Fitting a helical minibinder to DNA polymerase III subunit chi

How do you grip a surface where exposed aromatic rings sit beside a polar loop? The rings offer hydrophobic contact, while the loop's backbone needs hydrogen-bond partners wherever a binder displaces water. That is the problem at this site on the chi subunit of DNA polymerase III from Gammaproteobacteria. All structures and binding effects here are computed, not measured, and may be mistaken.

Target: MTRIDFYLLSSKHANASERTACRLAEKAYNLRHAIYIHTGSQQRTAQMDNLLWTFRDGSFIPHQMHGQDESHNSPVIIGHQTSPDEELTTHHQLLINLDQTVPSFFSRFERVAEIVSADEQQRQAARERFRFYRERGYELETHELAG

Starting binder: MSALIEFIEKLIEHAEEMSLKNFLKLAIRYAQKKSERAEDPVDKTILRAIYDILLELWEEYQKNPGDPDVEKKVRAEVLIALRKYRALAEELSQ

Modelled complex:
């Protein structure tokens, strides 16, 4: 049902995961998908919002932070919700996960993109997320990116 | 195609597709952020000019928000301005 794609980054740049999330969101937006980017905190949500404005000079990706506008009409929503009661009702095509844990509402999405930085601690957390999905029988694919 | 021309073409496309209010709010912020980051002085100048005209048209829109005649007029003016700056960007890239 939900497909899980792990993106393993080789770059050690501090914002490699965030920039990868921007590129994935742009590709999905160009396919007219509705995207939710899950972060671990309000600070990281604001950082992602700011990065989407400028990550690529030619880009234009309509986006907003969760709660910024009650309508949630933007194709890309960025948030740090930890509860199913706070999830969006309309953005179920792609979840991009920048957090260290699997969000409880992941199974409502058609696809989950799990982004894994080159940091070893981050990779260990990702192995736990990979095991979580595999033990539950989700379809898993792994992609290596230079990052 | 240059990143500046690509951006202007995306603005033109979205100006035709989105509600005028949502388009102007996003496009003004995009032009501002990109102009601040731009290193090429020609790109920076064109991006700043786009920001200035979109902000002026936003102020015109806000005088009568939701009026269909105002929205039609402002949207037309947005498209004329964006096509002008696309042509300028194309000329200066040669």
């Amino acid at each position: 049902m939900t497909r899980i794609d792990f993106y393993l980054l080789s770059s050690k740049h501090a914002n490699a995961s965030e920039r990868t999330a921007c590129r994935l969101a742009e590709k999905a937006y160009n396919l007219r998908h509705a995207i939710y980017i899950h972060t671990g905190s309000q600070q990281r949500t604001a950082q992602m919002d700011n990065l989407l404005w400028t990550f690529r000079d030619g880009s234009f990706i309509p986006h907003q932070m969760h709660g910024q506008d009650e309508s949630h009409n933007s194709p890309v929503i960025i948030g740090h919700q930890t509860s199913p009661d706070e999830e969006l009702t309309t953005h179920h095509q792609l979840l991009i996960n920048l957090d260290q844990t699997v969000p409880s509402f992941f199974s409502r999405f058609e696809r989950v993109a799990e982004i894994v930085s080159a940091d070893e601690q981050q990779r260990q957390a990702a192995r736990e997320r990979f095991r979580f999905y595999r033990e539950r029988g989700y379809e898993l694919e792994t992609h290596e990116l230079a990052g | 195609m240059s990143a500046l021309i690509e951006f202007i073409e995306k603005l033109i496309e979205h100006a035709e597709e989105m509600s005028l209010k949502n388009f102007l709010k996003l496009a003004i912020r995009y032009a501002q952020k990109k102009s601040e980051r731009a290193e090429d002085p020609v790109d920076k100048t064109i991006l700043r000019a786009i920001y200035d005209i979109l902000l002026e048209l936003w102020e015109e829109y806000q005088k009568n928000p939701g009026d269909p005649d105002v929205e039609k007029k402002v949207r037309a003016e947005v498209l004329i301005a964006l096509r002008k700056y696309r042509a300028l960007a194309e000329e200066l890239s040669q």

The binder lays its first two helices across the target's W53, F60 and the loop between them. Each trial modifies the template, meaning the best design so far.

Trial 1 is F7A+E17W+Y30E. The binder's F7 rests on target G58 and F60, and E17 pairs with target R32. Y30 lies against target W53, F60, I61 and H63 while hydrogen bonding to the L52 and I61 backbone. The predicted effect on binding is strongly negative. No reliable pose emerges, but removing two interface rings and a salt bridge together is a plausible cause.

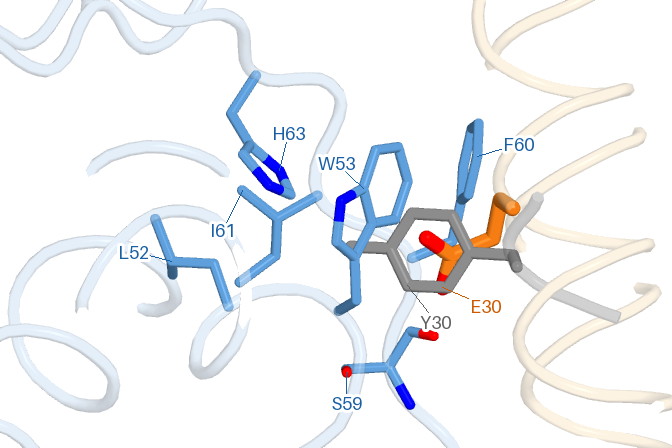
Y30E near target L52, W53, F60 and I61, with the old side chain gray, the new one orange and target residues blue. Here and below, any dashes link polar atoms that lie close in one sampled model; the description keeps to bonds found in a majority of the models.

Trial 2 is A27N+K34R+R37N. Binder A27 grazes target F60, K34 hydrogen bonds to the backbone of target R56, D57 and S59, and R37 leans on target T54. With these in place, predicted binding falls sharply. The complex is too uncertain to read, and no single change can be blamed.

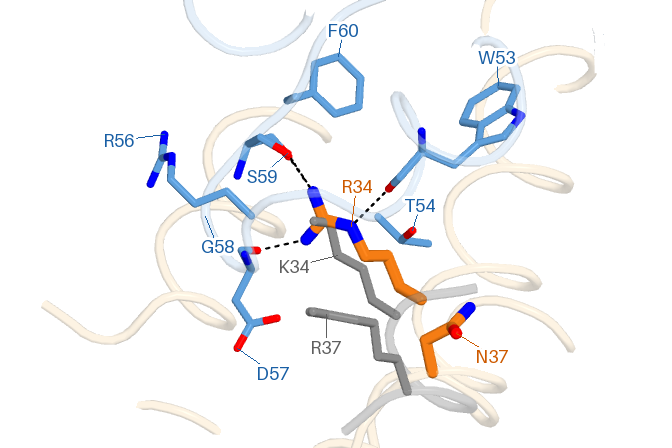
K34R and R37N beside target T54, R56, D57 and S59.

Trial 3 is E6P+L11I+L26I+K34A. Binder E6 pairs with target R56, L11 touches target F60, L26 spans target W53, F60 and P62, and K34 holds the loop backbone. This variant is predicted to reduce affinity greatly. It has no dependable pose. Proline may disrupt helix 1, and alanine cannot supply lysine's side-chain hydrogen bonds.

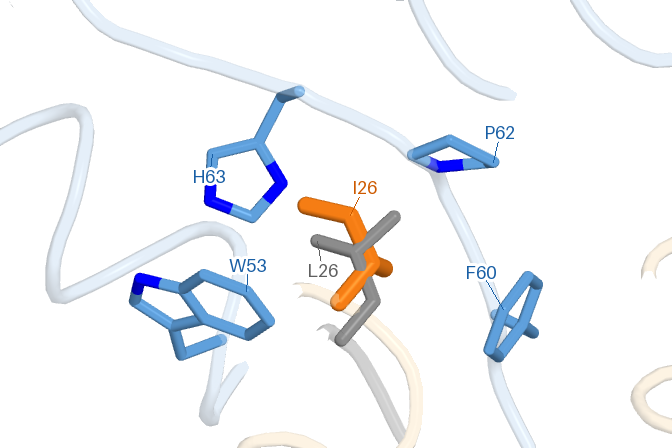
L26I among target W53, F60, P62 and H63.

Trial 4 is K34R alone, replacing the helix 2 lysine that bonds to the backbone of target R56, D57 and S59. In the model, the variant binds more strongly than the template. Arginine keeps those bonds and adds the target's W53 backbone and S59 side chain, although binder F7 slips off target F60. The broad guanidinium group probably reaches more of the loop's oxygens than a single ammonium group can. K34R is carried forward.

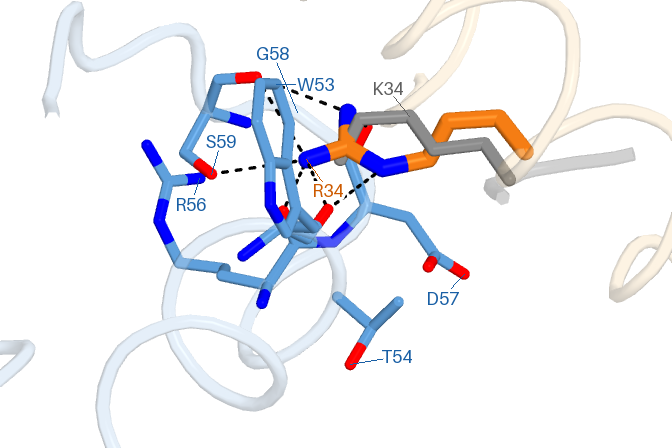
K34R at target W53, R56, D57 and S59.

Trial 5 is Y30H. The binder's tyrosine sits against target W53, F60 and I61 and bonds to the L52 and I61 backbone. Should it be adopted, the target is expected to be held much more weakly. Histidine still touches W53 and F60 but loses I61 and the backbone bonds, despite a new salt bridge from binder R34 to target D57. The shorter ring probably leaves a polar group partly buried with nothing to offset the lost bonds.

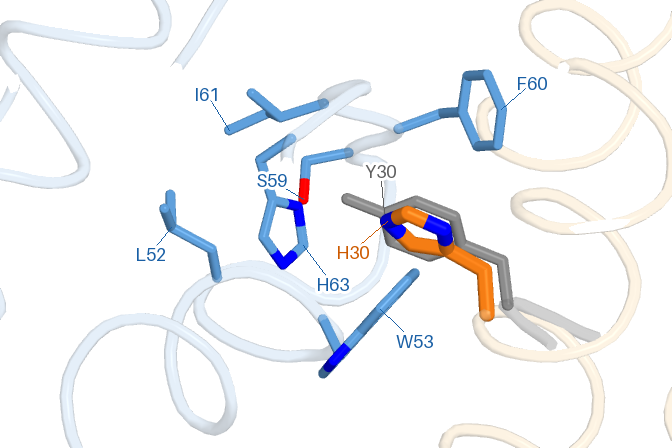
Y30H near target L52, W53, F60 and I61.

Trial 6 is K10N+R29K+Y61A. Binder K10 touches target F60, R29 touches target W53, and Y61, on helix 3, has no lasting target contact. The computed effect on binding is positive. N10 keeps F60 and adds a hydrogen bond to the target's G58 backbone, K29 stays on W53, and A61 remains out of contact. The new bond may help, as may removing a positive charge near target R56, but neither is isolated. All three changes join the template.

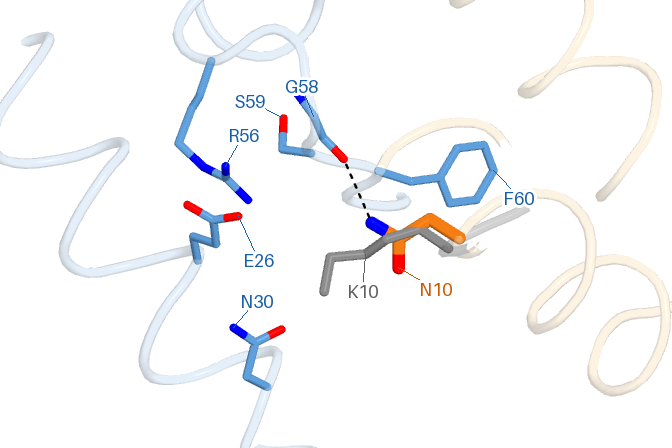
K10N beside target R56, G58, S59 and F60.

Trial 7 is E6S+F23M+K29I+K33R. Binder E6 pairs with target R56, F23 meets target F60, and K29 and K33 both lie on target W53, with K33 also reaching T54. With this set, predicted binding drops steeply. No trustworthy pose results, so the loss of the E6 charge and the F23 ring are only suspects.

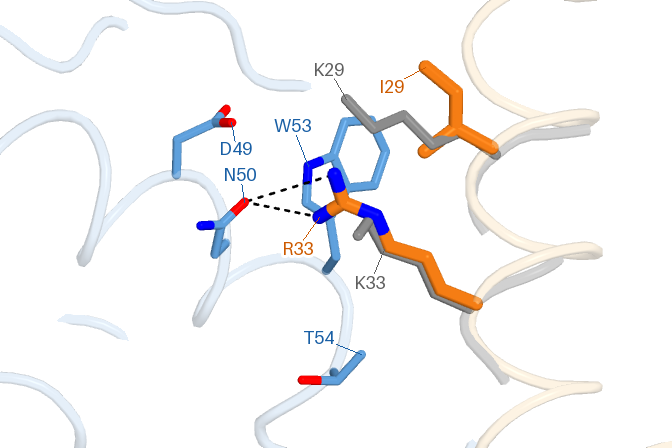
K33R and K29I near target N50, W53 and T54.

Trial 8 is N10K+H14N+K29R+R34K. Binder N10 and R34 bond to the target loop, K29 touches target W53, and H14 bonds to target Y29 while contacting its ring and F60. The variant is predicted to lower affinity substantially. K10 gains a salt bridge to target E26 but sits near the like-charged R56 and loses the G58 bond. K34 gives up the W53 backbone and S59 side chain, while N14 keeps the Y29 bond and R29 stays on W53. A looser hold on the loop is a likely contributor.

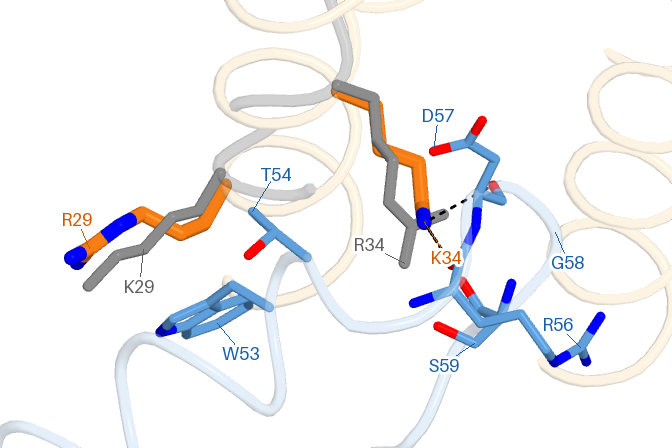
R34K and K29R near target W53, R56, D57 and S59.

Trial 9 is E13D+F23W+Y30M+R37T. Binder E13 pairs with target R32, F23 touches target F60, Y30 bonds to the target's L52 and I61 backbone, and R37 touches target T54. This variant appears to bind far less strongly than the template in the prediction. The shorter D13 and T37 lose contact, and W23 stays on F60. M30 touches target W53 and F60 but makes no backbone bonds. These losses seem to outweigh gains elsewhere, including a bond from binder K33 to target N50.

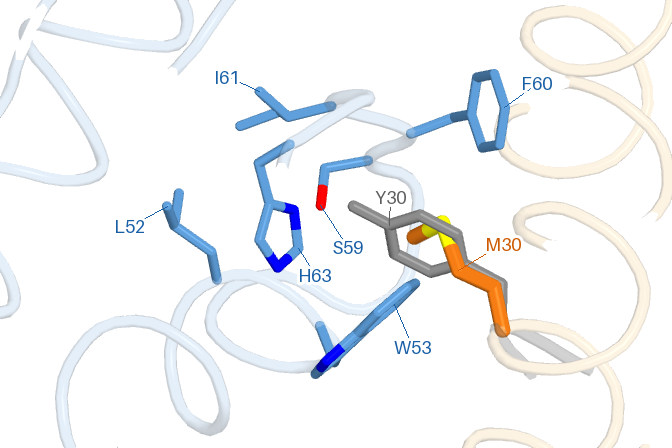
Y30M near target L52, W53, F60 and I61.

Trial 10 is E13W+H14W+L26S+K29M. Binder E13 pairs with target R32, H14 bonds to target Y29, and L26 and K29 both touch target W53. If these are adopted, the modelled hold on the target is much weaker. W13 rests against R32 without a charge pair. W14 keeps the Y29 bond and reaches target P75, and M29 stays on W53, but S26 loses it. Added bulk on helix 1 apparently cannot make up for the lost salt bridge and reduced cover over W53.

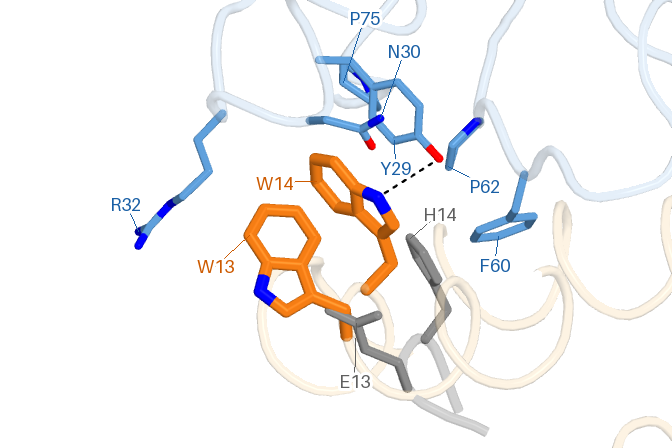
H14W and E13W near target Y29, R32, F60 and P75.

Trial 11 is A3G+N22F+L26N+Y30A. Binder A3 touches target D57, N22 has no stable contact, L26 spans target W53, F60 and P62, and Y30 bonds to the target's L52 and I61 backbone. The predicted effect on binding is positive. G3 forms a backbone-to-backbone hydrogen bond with target G58, and F22 settles against target P62, S74 and P75. N26 keeps leucine's neighbors and adds a bond to the target's H63 backbone, while A30 still touches W53 and F60.

Elsewhere, binder F7 regains target F60 and K33 bonds to target N50, while E13 loses its salt bridge and R34 its bond to the D57 backbone. The tyrosine is therefore dispensable in this combination, perhaps because the new contacts compensate and alanine buries no polar group. All four changes are kept, with no way to credit just one.

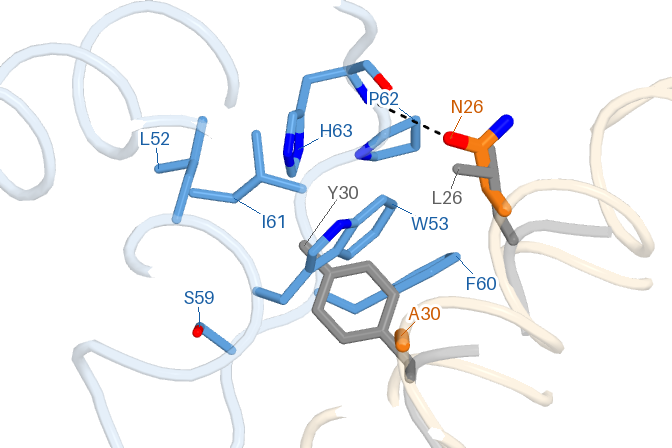
L26N and Y30A near target W53, F60, P62 and H63.

Trial 12 is F7Y+E17A+K21R+A27Q. Binder F7 lies on target G58 and F60, E17 and K21 pair with target R32 and E70 respectively, and A27 skims target F60. With these in place, computed binding falls a long way. Both salt bridges vanish and Y7 only brushes the loop. Q27 meets target W53 and F60, but binder F23 and N26 lose F60, suggesting that glutamine crowds them.

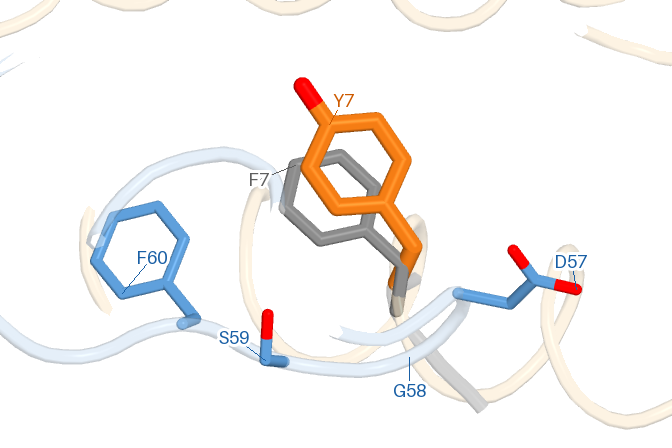
F7Y beside target D57, G58, S59 and F60.

Trial 13 is F7S, replacing the helix 1 ring that covers target G58 and F60. This is predicted to be an affinity-reducing change. Serine touches only target D57. Binder N10 gains loop contacts, but the binder's H14 loses its bond to target Y29, K21 loses E70, and F22 loses P75. The ring probably helps seat the whole binder as well as burying surface.

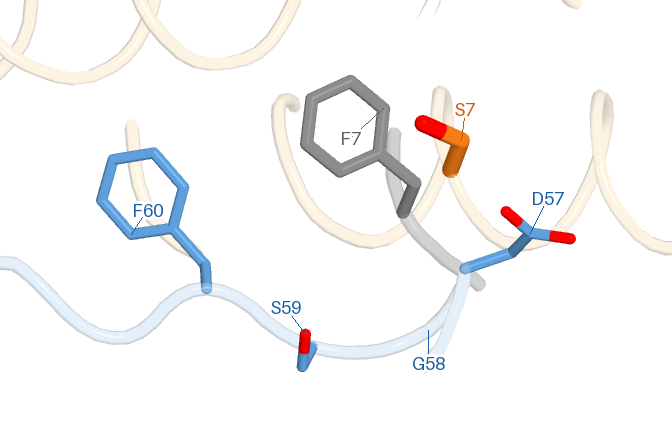
F7S beside target D57, G58, S59 and F60.

Trial 14 is H14N+A15V+E16L+R34K. Binder H14 bonds to target Y29 and touches F60 and P62, A15 and E16 have no persistent contacts, and R34 bonds to the target loop. The variant seems, by prediction, to bind about as strongly as the template. N14 keeps Y29 and F60, and V15 and L16 stay out of contact. K34 now bonds to the backbone of target W53, R56, D57 and S59, plus the S59 side chain. Arginine's earlier advantage thus appears to depend on its surroundings. The template is unchanged.

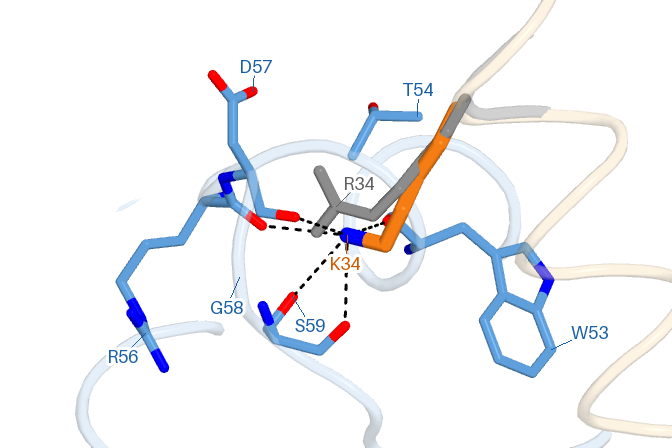
R34K at target W53, R56, D57 and S59.

Trial 15 is F7L+H14L+K29L. Binder F7 covers target G58 and F60, H14 bonds to target Y29, and K29 lies along target W53. Were these adopted, the target would be held more weakly, according to the model. L7 loses F60, L14 cannot make the Y29 bond, and L29 retains W53. The binder's K21 salt bridge also goes. Hydrophobicity alone seems a poor substitute for shape and hydrogen bonding here.

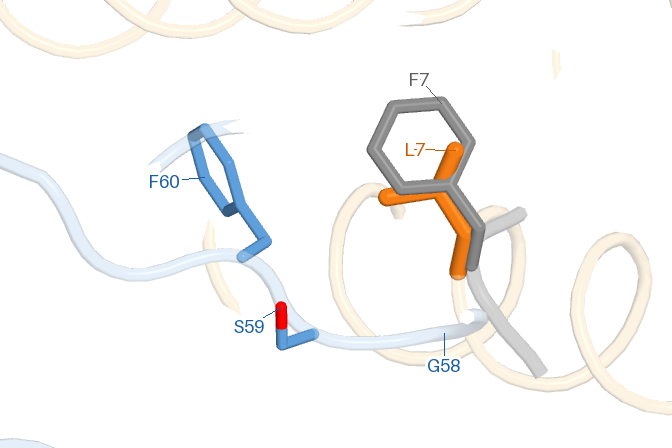
F7L near target G58, S59 and F60.

Trial 16 is F7T+N10Y+K29M+K33W. Binder F7 and N10 both engage target G58, while K29 and K33 touch target W53, with K33 also bonding to N50. The predicted effect is heavily negative. No credible pose is found, though losing the F7 ring while placing large rings at two hydrogen-bonding positions could explain it.

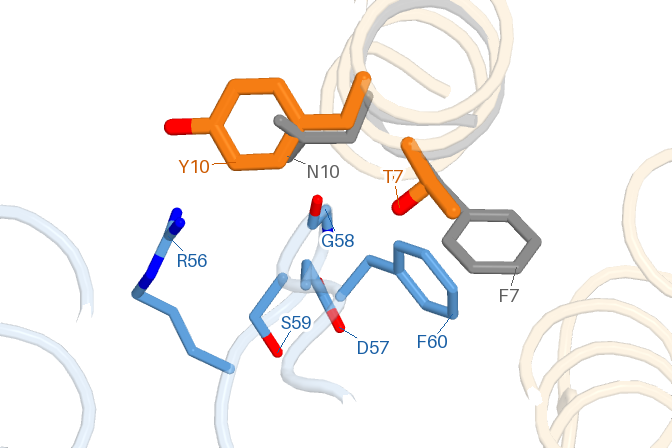
N10Y and F7T, laid onto the earlier design's pose, near target R56, G58 and F60.

Trial 17 is E6N+E17L+F22I+K33F. Binder E6 and E17 pair with target R56 and R32, F22 lies against target P62, S74 and P75, and K33 bonds to target N50. With these in place, predicted binding declines greatly. Both salt bridges are lost, and I22 touches only target N73. F33 contacts target N50, W53 and T54 without the hydrogen bond. Giving up the charge pairs and the ring against the prolines probably costs more than F33 returns.

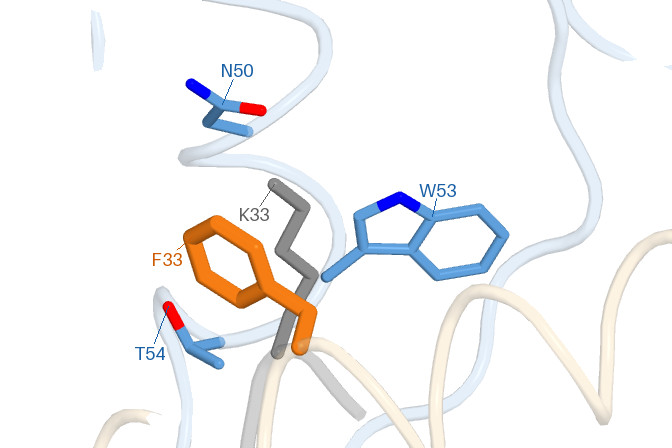
K33F against target N50, W53 and T54.

The best design overall comes from trial 11 and carries A3G+K10N+N22F+L26N+R29K+Y30A+K34R+Y61A. It is predicted to bind far better than the start, with a confidently modelled interface.

Final binder: MSGLIEFIENLIEHAEEMSLKFFLKNAIKAAQKRSERAEDPVDKTILRAIYDILLELWEEAQKNPGDPDVEKKVRAEVLIALRKYRALAEELSQ

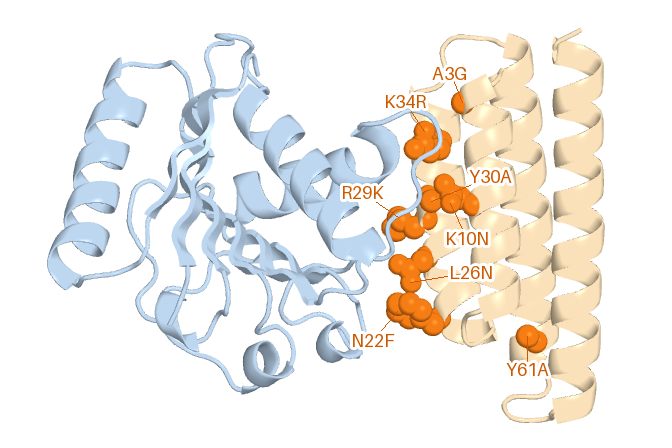
The final complex, with the target pale blue, the binder pale orange and side chains that differ from the start as orange spheres.

The predictions favor a binder that covers the target's rings while satisfying the backbone beside them. Target F60 is surrounded by binder F7, L11, H14, F23, N26 and A30, and target W53 by N26, K29, A30 and K33. Phenylalanine is favored at binder position 7, and at 22 it reaches the target's P62 and P75. The loop calls for a long, positive hydrogen-bond donor at binder position 34, with arginine preferred in the only isolated comparison. Glycine at 3 and asparagine at 10 and 26 add backbone bonds, although they are supported only as parts of groups.

Around the edge, the favored binder has histidine or asparagine at 14 for target Y29, glutamates at 6 and 17 for target R56 and R32, and lysines at 21 and 33 for target E70 and N50. The predictions argue against shrinking F7, trading these polar partners for hydrophobic bulk, or giving up the backbone bonds of binder Y30 without compensating contacts nearby.